Mutating a minibinder against an IrrE N-terminal-like domain-containing protein

The target was an IrrE N-terminal-like domain-containing protein from Microbacteriaceae.

Target sequence, possibly a single domain of the protein: MGTYDPYEHAAQLGINVVHRPIRTANGFWYPDHNLIVIRSGMRAVHDRSALAHEIGHAVLGHRDDRPKHETQADRYAALHLIDDDDVARVCAWTQDSAKIAAELGVSGKLWRVWANVRRQQGGDLDQGVA

Starting binder sequence: SLEELYSKIIELLGDPDALEESIAEYGEPDIEYLKLVLEQAEAGNLPFAYMLLFGGYGSESMKKEFEKFVKEKGIKDFRKAFDLFIEEKKKAAQ

Backbone model:
């Protein structure tokens, strides 16, 4: 798991984070209330991933849920939750995407987002992951 | 205060049992969440205020979809309307 703590980050940004047993989503950013709502009862990996995604909406100034904004928030979450050094370390012993995501402490979706972003950037780390 | 927020929400919904039923099922909401519910009730967005009370999803697109659902179905019981709406969303996601 990387060194980024989304709860510490939300606190630094002055964003209120509350948990509620919502039925249809993992989280939502309410810009007019400076409020992030996260689905309660999720495992820590999903809770962290959801909060980082909503922080992405907040930092990027998103005010709606258009697909571009969802993609940008996923990229933000993946790039903050996943440390390049941790990827190099985990990928040295496995190529199994499910094991990689588990070792990095993120959802499989965010792992794939990270990998796609690094492939597009052509970074050296993608050569070791792919 | 919590009591002040509760009283205002009950008055605007015109349904003294809705908040108690929400608390019984979904737990007592944080004060910041209650402020969100109150804002919607004050704006007259009663279907969405009920949606928030009964485990709702907060996106603008979801809000508009539910309001359209309520209008098209002619449903006056917003609690029941939201449960029906959720079941349709679940079937569509399969």
């Amino acid at each position: 798991m990387g060194t980024y703590d989304p709860y510490e980050h939300a606190a630094q940004l002055g964003i209120n984070v509350v948990h509620r047993p919502i039925r249809t989503a993992n989280g939502f950013w309410y810009p007019d209330h400076n409020l992030i709502v996260i689905r309660s009862g999720m495992r820590a990996v999903h809770d962290r991933s959801a909060l980082a995604h909503e922080i992405g909406h907040a930092v990027l100034g998103h005010r709606d849920d258009r697909p571009k904004h969802e993609t940008q928030a996923d990229r933000y979450a993946a790039l903050h939750l996943i440390d390049d050094d941790d990827v190099a370390r985990v990928c040295a012993w496995t190529q199994d995407s499910a094991k990689i995501a588990a070792e990095l402490g993120v959802s499989g979706k965010l792992w794939r987002v990270w990998a796609n972003v690094r492939r597009q950037q052509g970074g050296d780390l993608d050569q070791g992951v792919a | 205060s919590l009591e002040e927020l509760y009283s205002k929400i009950i008055e605007l919904l015109g349904d003294p049992d809705a908040l108690e039923e929400s608390i019984a099922e979904y737990g007592e909401p944080d004060i910041e969440y209650l402020k969100l519910v109150l804002e919607q009730a004050e704006a007259g967005n009663l279907p969405f205020a009920y949606m928030l009370l009964f485990g709702g999803y907060g996106s603008e697109s979801m809000k508009k979809e539910f309001e359209k659902f309520v209008k098209e179905k002619g449903i006056k019981d917003f609690r029941k309307a939201f449960d029906l709406f959720i079941e349709e969303k679940k079937k569509a996601a399969q």

All structures and binding effects were predicted by computer, and none was measured.

The first step was S59P, in a binder loop; relative to the starting design, predicted binding deteriorated. Serine had rested against target F28 and D65 and hydrogen-bonded to D65. Proline lacks that hydroxyl and restricts the backbone, either of which may have mattered, but the variant could not be placed reliably on the target. Serine stayed.

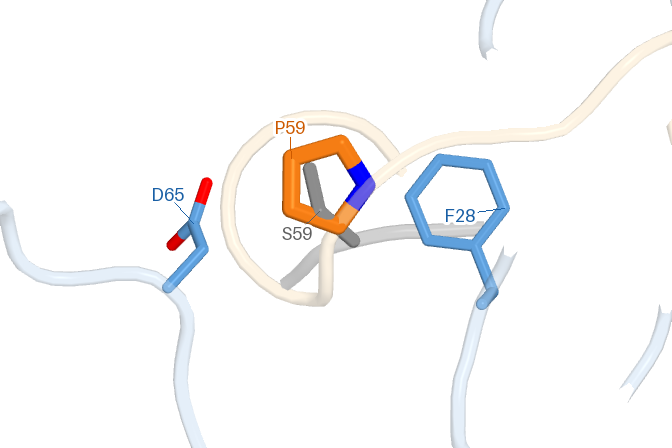
S59P beside target F28 and D65, with the old side chain in gray, the new one in orange and target residues in blue. These views use one predicted model apiece and draw its polar contacts as dashes; only those that persist from model to model count as bonds in the text.

The G58M variant, in the same loop, showed much poorer predicted binding. Glycine had only grazed target F28 and Y30, and with methionine no dependable binding arrangement emerged. There was probably too little room beside these rings for a long side chain. The mutation was dropped.

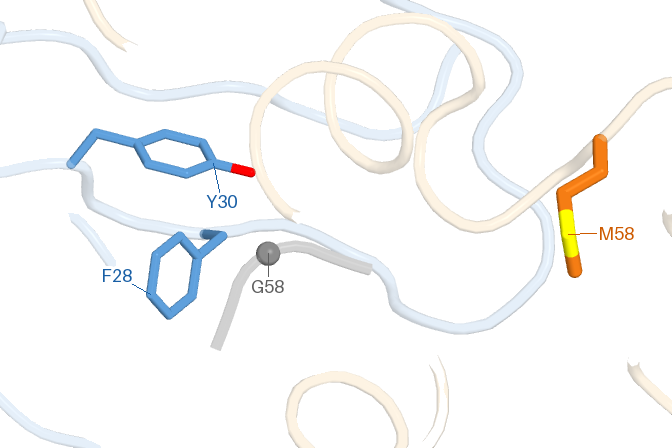
G58M laid onto the earlier design's pose, with target F28 and Y30.

For the L36F variant, in binder helix 3, the computed affinity declined sharply. Leucine had nestled against target Y30 and H33. The mutant's placement was uncertain, so a poor fit of the broad, rigid ring was only an inference. Leucine was retained.

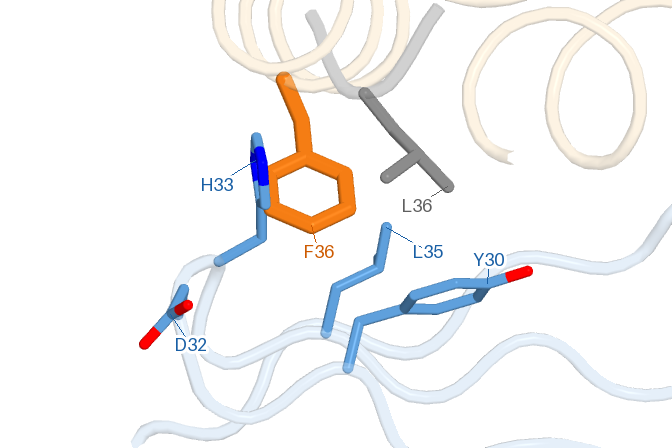
L36F superimposed on the earlier pose, near target Y30, D32, H33 and L35.

Honestly, the E32L+M62E mutant looked like an improvement in the predictions. In helix 3, binder L32 lay against target N16 and L35 as glutamate had, plausibly giving the nonpolar L35 a more suitable neighbor. In helix 5, M62 had made no lasting contact, whereas E62 brushed target T24 and D65. Binder F82 also lost contact with target R23. Neither mutation could be credited alone, and both entered the running best.

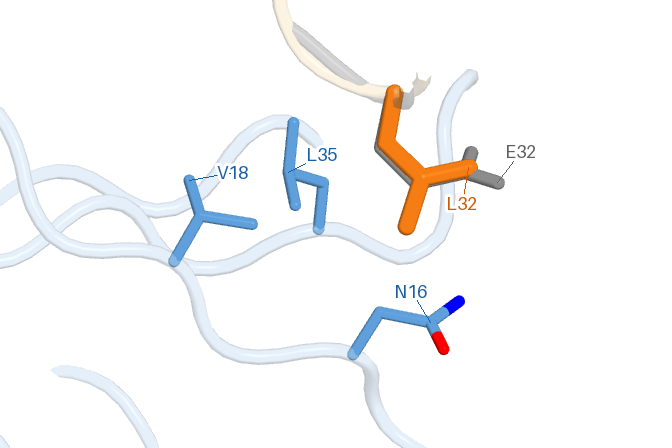
E32L with target N16, V18 and L35.

The next step was L36Y; relative to the running best, modelled binding deteriorated greatly. Tyrosine still met target Y30 and H33, and binder L53 gained a backbone hydrogen bond to target R20, so the contacts did not explain the loss. Together with L36F, the result suggested that an aromatic ring was the wrong shape here. Leucine stayed.

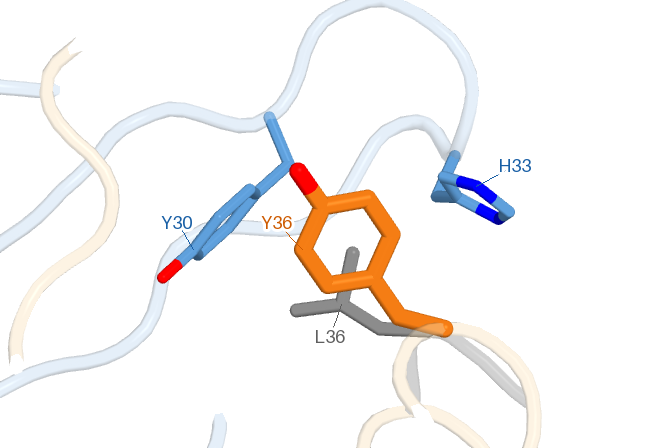
L36Y beside target Y30 and H33.

The G55S variant showed poorer computed binding. Both versions of this loop residue formed a backbone-to-backbone hydrogen bond with target R23. Elsewhere, binder Y57 left target A25 and binder I86 left target T24, while binder L53 gained a backbone hydrogen bond to target R20 and binder E60 reached target D64. Glycine may have allowed a loop shape that serine disturbed, and it was kept.

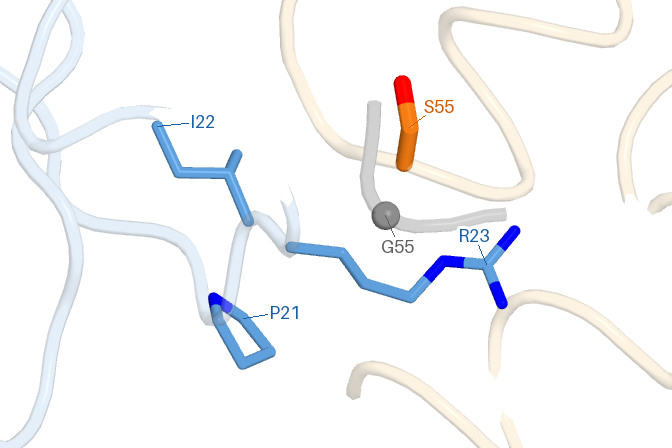
G55S with target P21, I22 and R23.

For the Y33L variant, in helix 3, the predicted affinity fell steeply. Tyrosine had spanned target R20 and V37, but leucine reached only R20. The backbone hydrogen bond from binder L53 to R20 appeared again without rescuing the design. The ring's reach to the nonpolar V37 seemed important, and tyrosine remained.

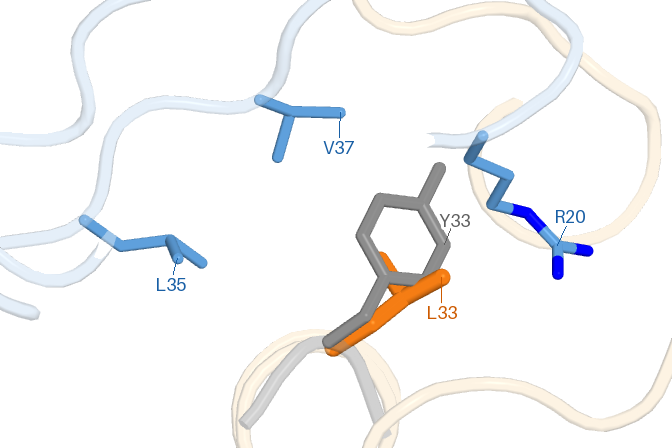
Y33L near target R20, L35 and V37.

Honestly, the E39H mutant looked like a wash in predicted binding. On helix 3, glutamate's hydrogen bond to target H33 gave way to histidine lying against the same residue. The interactions may have been of similar worth. The running best kept glutamate.

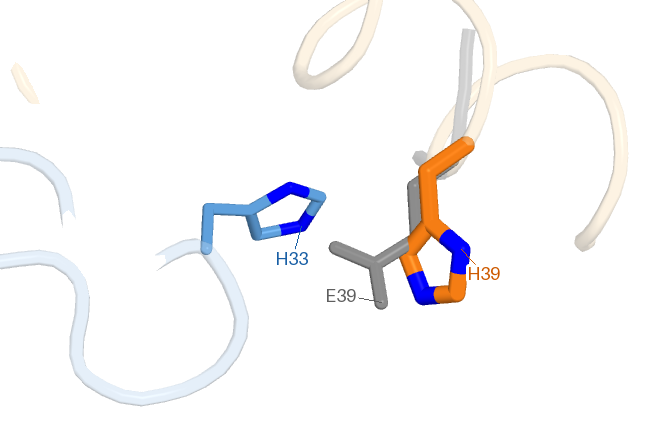
E39H next to target H33.

Then came L52A, in helix 4; relative to the running best, predicted binding deteriorated. Leucine had made only glancing contact with target R20 and Y30, and alanine retained just the one with R20. Leucine may have filled space that supported the surrounding interface, despite touching the target so lightly. The mutation was set aside.

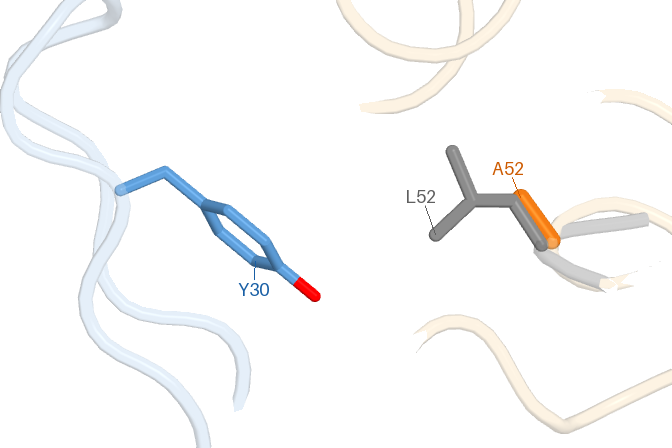
L52A with target Y30.

The Y57H variant showed better predicted binding. Tyrosine in this loop had contacted target I22, T24, A25 and F28. Histidine gave up I22, kept the others and hydrogen-bonded to T24 through both side chain and backbone. Binder G58 gained a backbone hydrogen bond to target Y30, and binder E62 settled against T24 as binder I86 left it. A smaller ring with polar nitrogens probably suited the threonine hydroxyl while still covering F28. Y57H joined the running best.

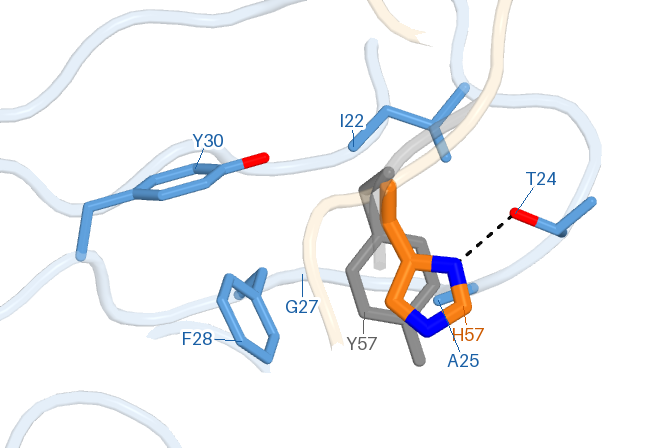
Y57H among target I22, T24, A25, G27, F28 and Y30.

For the G58S variant, the computed affinity improved. Serine lost glycine's backbone hydrogen bond to target Y30 and only skimmed F28 and Y30, while binder L36 gained contact with target L35. The local contacts did not explain the gain, though the binder may have seated slightly differently. Apparently this site could take a small side chain where methionine had been too much. G58S was carried forward.

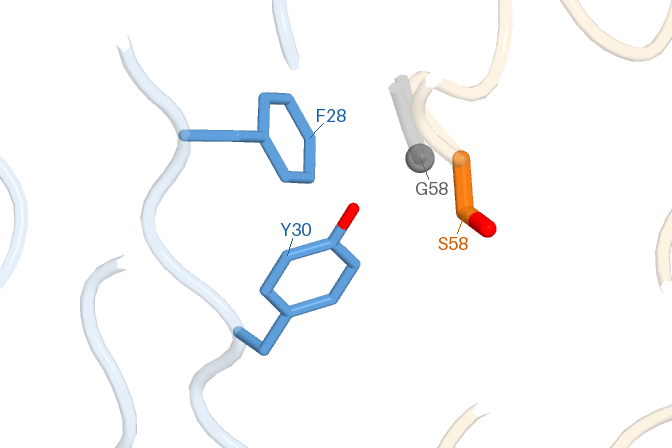
G58S beside target F28 and Y30.

The L32Y mutant, honestly, looked like a move backward in the predictions. Tyrosine met target N16 and L35 just as leucine had, so no lost partner accounted for the result. A compact aliphatic side chain may simply have fitted this strand surface better. Leucine stayed.

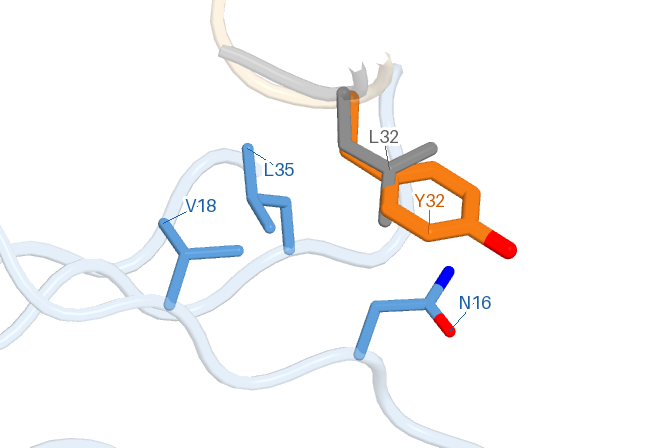
L32Y with target N16, V18 and L35.

The following step combined L32G+L36A; against the running best, modelled binding deteriorated severely. Binder L32 had covered target N16 and L35, and binder L36 had covered target Y30, H33 and L35. Glycine now only grazed target V18, and alanine grazed N16, V18 and L35. The binder shifted: its Y26 stopped packing against target P21 and R23, and its D30 left V18, while its Y33 reached target V18 and H19 and its Q40 hydrogen-bonded to H33. Removing so much nonpolar bulk probably unseated helix 3, though each mutation's share was unknown. Both were discarded.

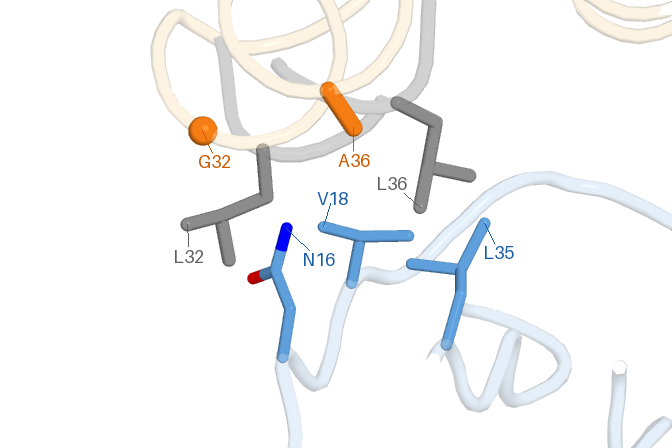
L32G+L36A with the old binder laid onto the new pose, near target N16, V18 and L35.

The L53S variant, in helix 4, showed far poorer predicted binding. In the running best, L53 made a backbone hydrogen bond to target R20, and the serine variant yielded no trustworthy pose. Since serine has the same backbone atoms, the leucine side chain probably helped to hold this region in shape. It was retained.

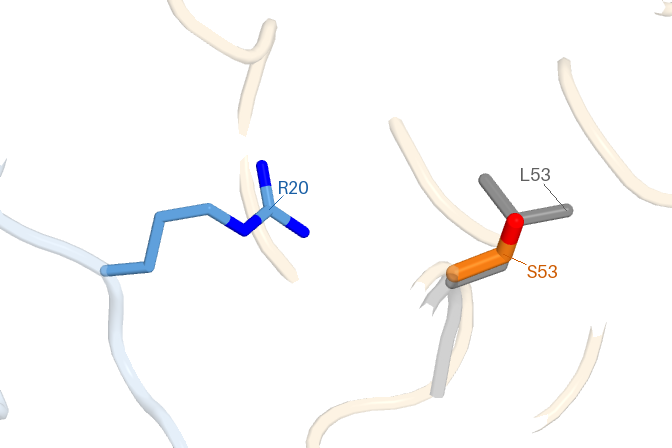
L53S next to target R20.

For the G56Q+H57I variant, the expected affinity declined steeply. Binder position 56 stayed peripheral, brushing target R23 and T24 instead of I22 and T24. Isoleucine at 57 lost histidine's hydrogen bond to T24 and lay against target I22, F28, Y30 and V37. Binder F54 and G55 lost their backbone hydrogen bonds to R23, and binder Y26 no longer packed against it, although binder Y33 gained a hydrogen bond to target R20. The loop seemed to have traded polar anchoring for nonpolar contact, and either mutation could have been responsible. Neither was kept.

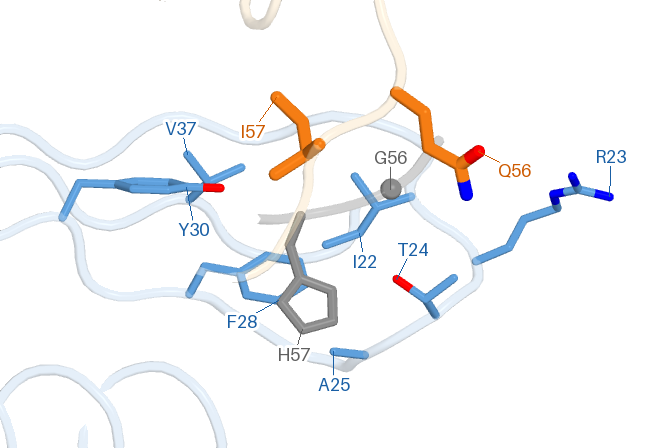
G56Q+H57I among target I22, R23, T24, A25, F28, Y30 and V37.

Honestly, the L52W mutant looked like a major setback in predicted binding. Tryptophan pressed against target Y30, which leucine had scarcely reached, but binder Y26 and I86 lost their packing against target R23, and binder S59 left target F28. The large ring may have propped the surfaces apart. Given the alanine result, an intermediate size seemed to fit, and leucine stayed.

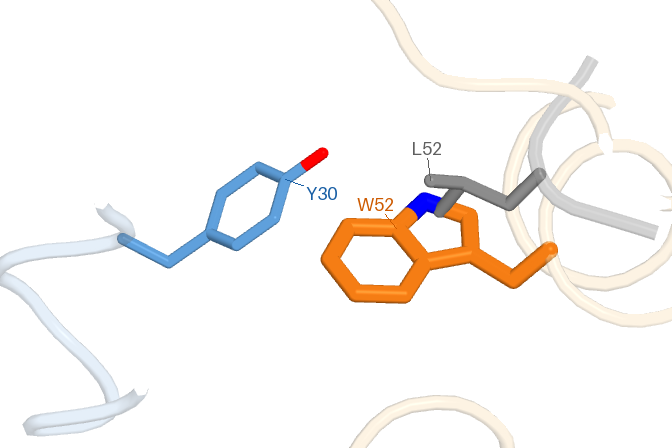
L52W beside target Y30.

Next came L53V; relative to the running best, computed binding deteriorated greatly. The backbone hydrogen bond to target R20 survived. However, binder H57 lost its hydrogen bond to target T24, and binder Y26 and L36 lost packing against target R23 and L35, respectively. New contacts from binder P29, H57 and F82 to target R20, Y30 and T24, in that order, did not compensate. As with serine, the shorter side chain may have failed to position its neighbors. Leucine remained.

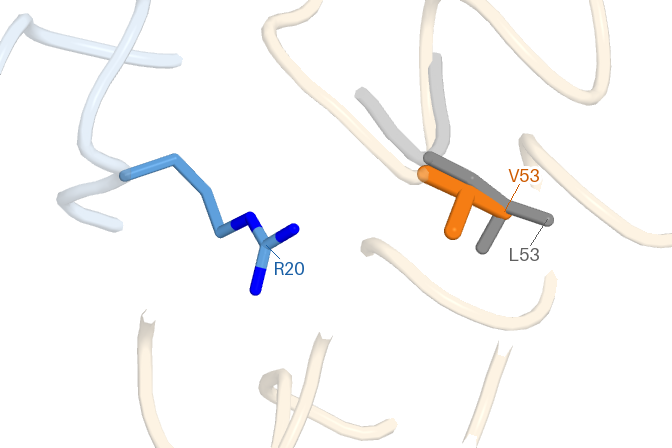
L53V with target R20.

The Y33E variant showed much poorer predicted binding. Glutamate formed a salt bridge with target R20 and touched V18, but gave up V37. Binder H57 moved from target T24 and A25 toward I22 and a hydrogen bond with Y30, and binder Y26 gained a backbone hydrogen bond to R20. Like leucine before it, glutamate apparently could not replace the ring's coverage, even with a complementary charge. Tyrosine was kept.

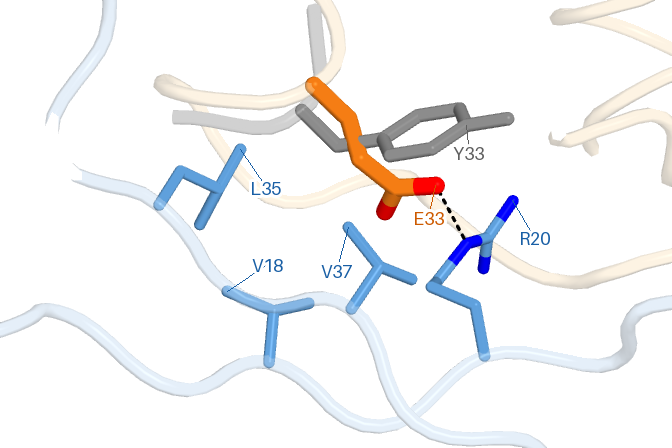
Y33E near target V18, R20, L35 and V37.

The best design overall carried E32L+Y57H+G58S+M62E. It was predicted to bind far better than the starting design, and its interface was modelled with confidence.

Final binder sequence: SLEELYSKIIELLGDPDALEESIAEYGEPDILYLKLVLEQAEAGNLPFAYMLLFGGHSSESEKKEFEKFVKEKGIKDFRKAFDLFIEEKKKAAQ

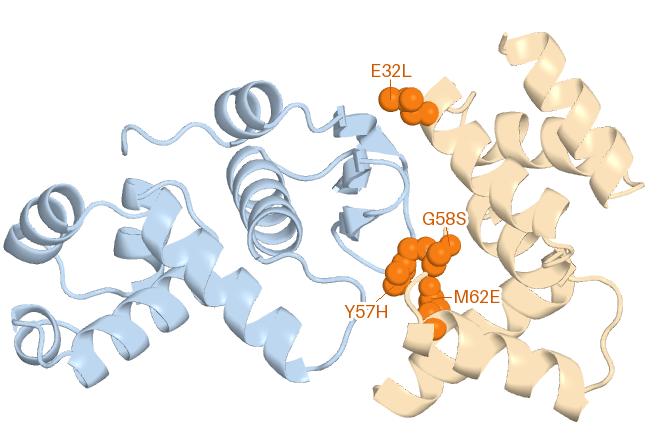
The whole final complex, with the target in pale blue, the binder in pale orange and the side chains that differ from the start as orange spheres.

Against the target's strands and nearby H33, the predictions favored closely fitted, largely nonpolar side chains on binder helix 3: leucine at 32 against target N16 and L35, tyrosine at 33 across target R20 and V37, and leucine at 36 against target Y30, H33 and L35. Binder position 39 accepted glutamate or histidine. Leucine was also preferred at binder 52 and 53, probably as structural support.

Against the target's loops, the predictions favored more polar chemistry. Target R23 was held by backbone hydrogen bonds from binder F54 and G55, a hydrogen bond from Y26 and a salt bridge from D83, although of these only G55 was mutated. The binder loop did best with glycine at 55, histidine at 57 bonded to target T24, a small serine at 58, and serine at 59 bonded to target D65. Binder S61 also bonded to D65 and binder E62 to T24, though neither was tested alone.

The predictions disfavored aromatic rings at binder 32 and 36, stripping both of those side chains together, bulky replacements at 52 or 58, smaller residues at 33, 52 or 53, and proline at 59. They also gave no net reward to a new salt bridge or extra packing that came with the loss of established contacts at target R23 and T24.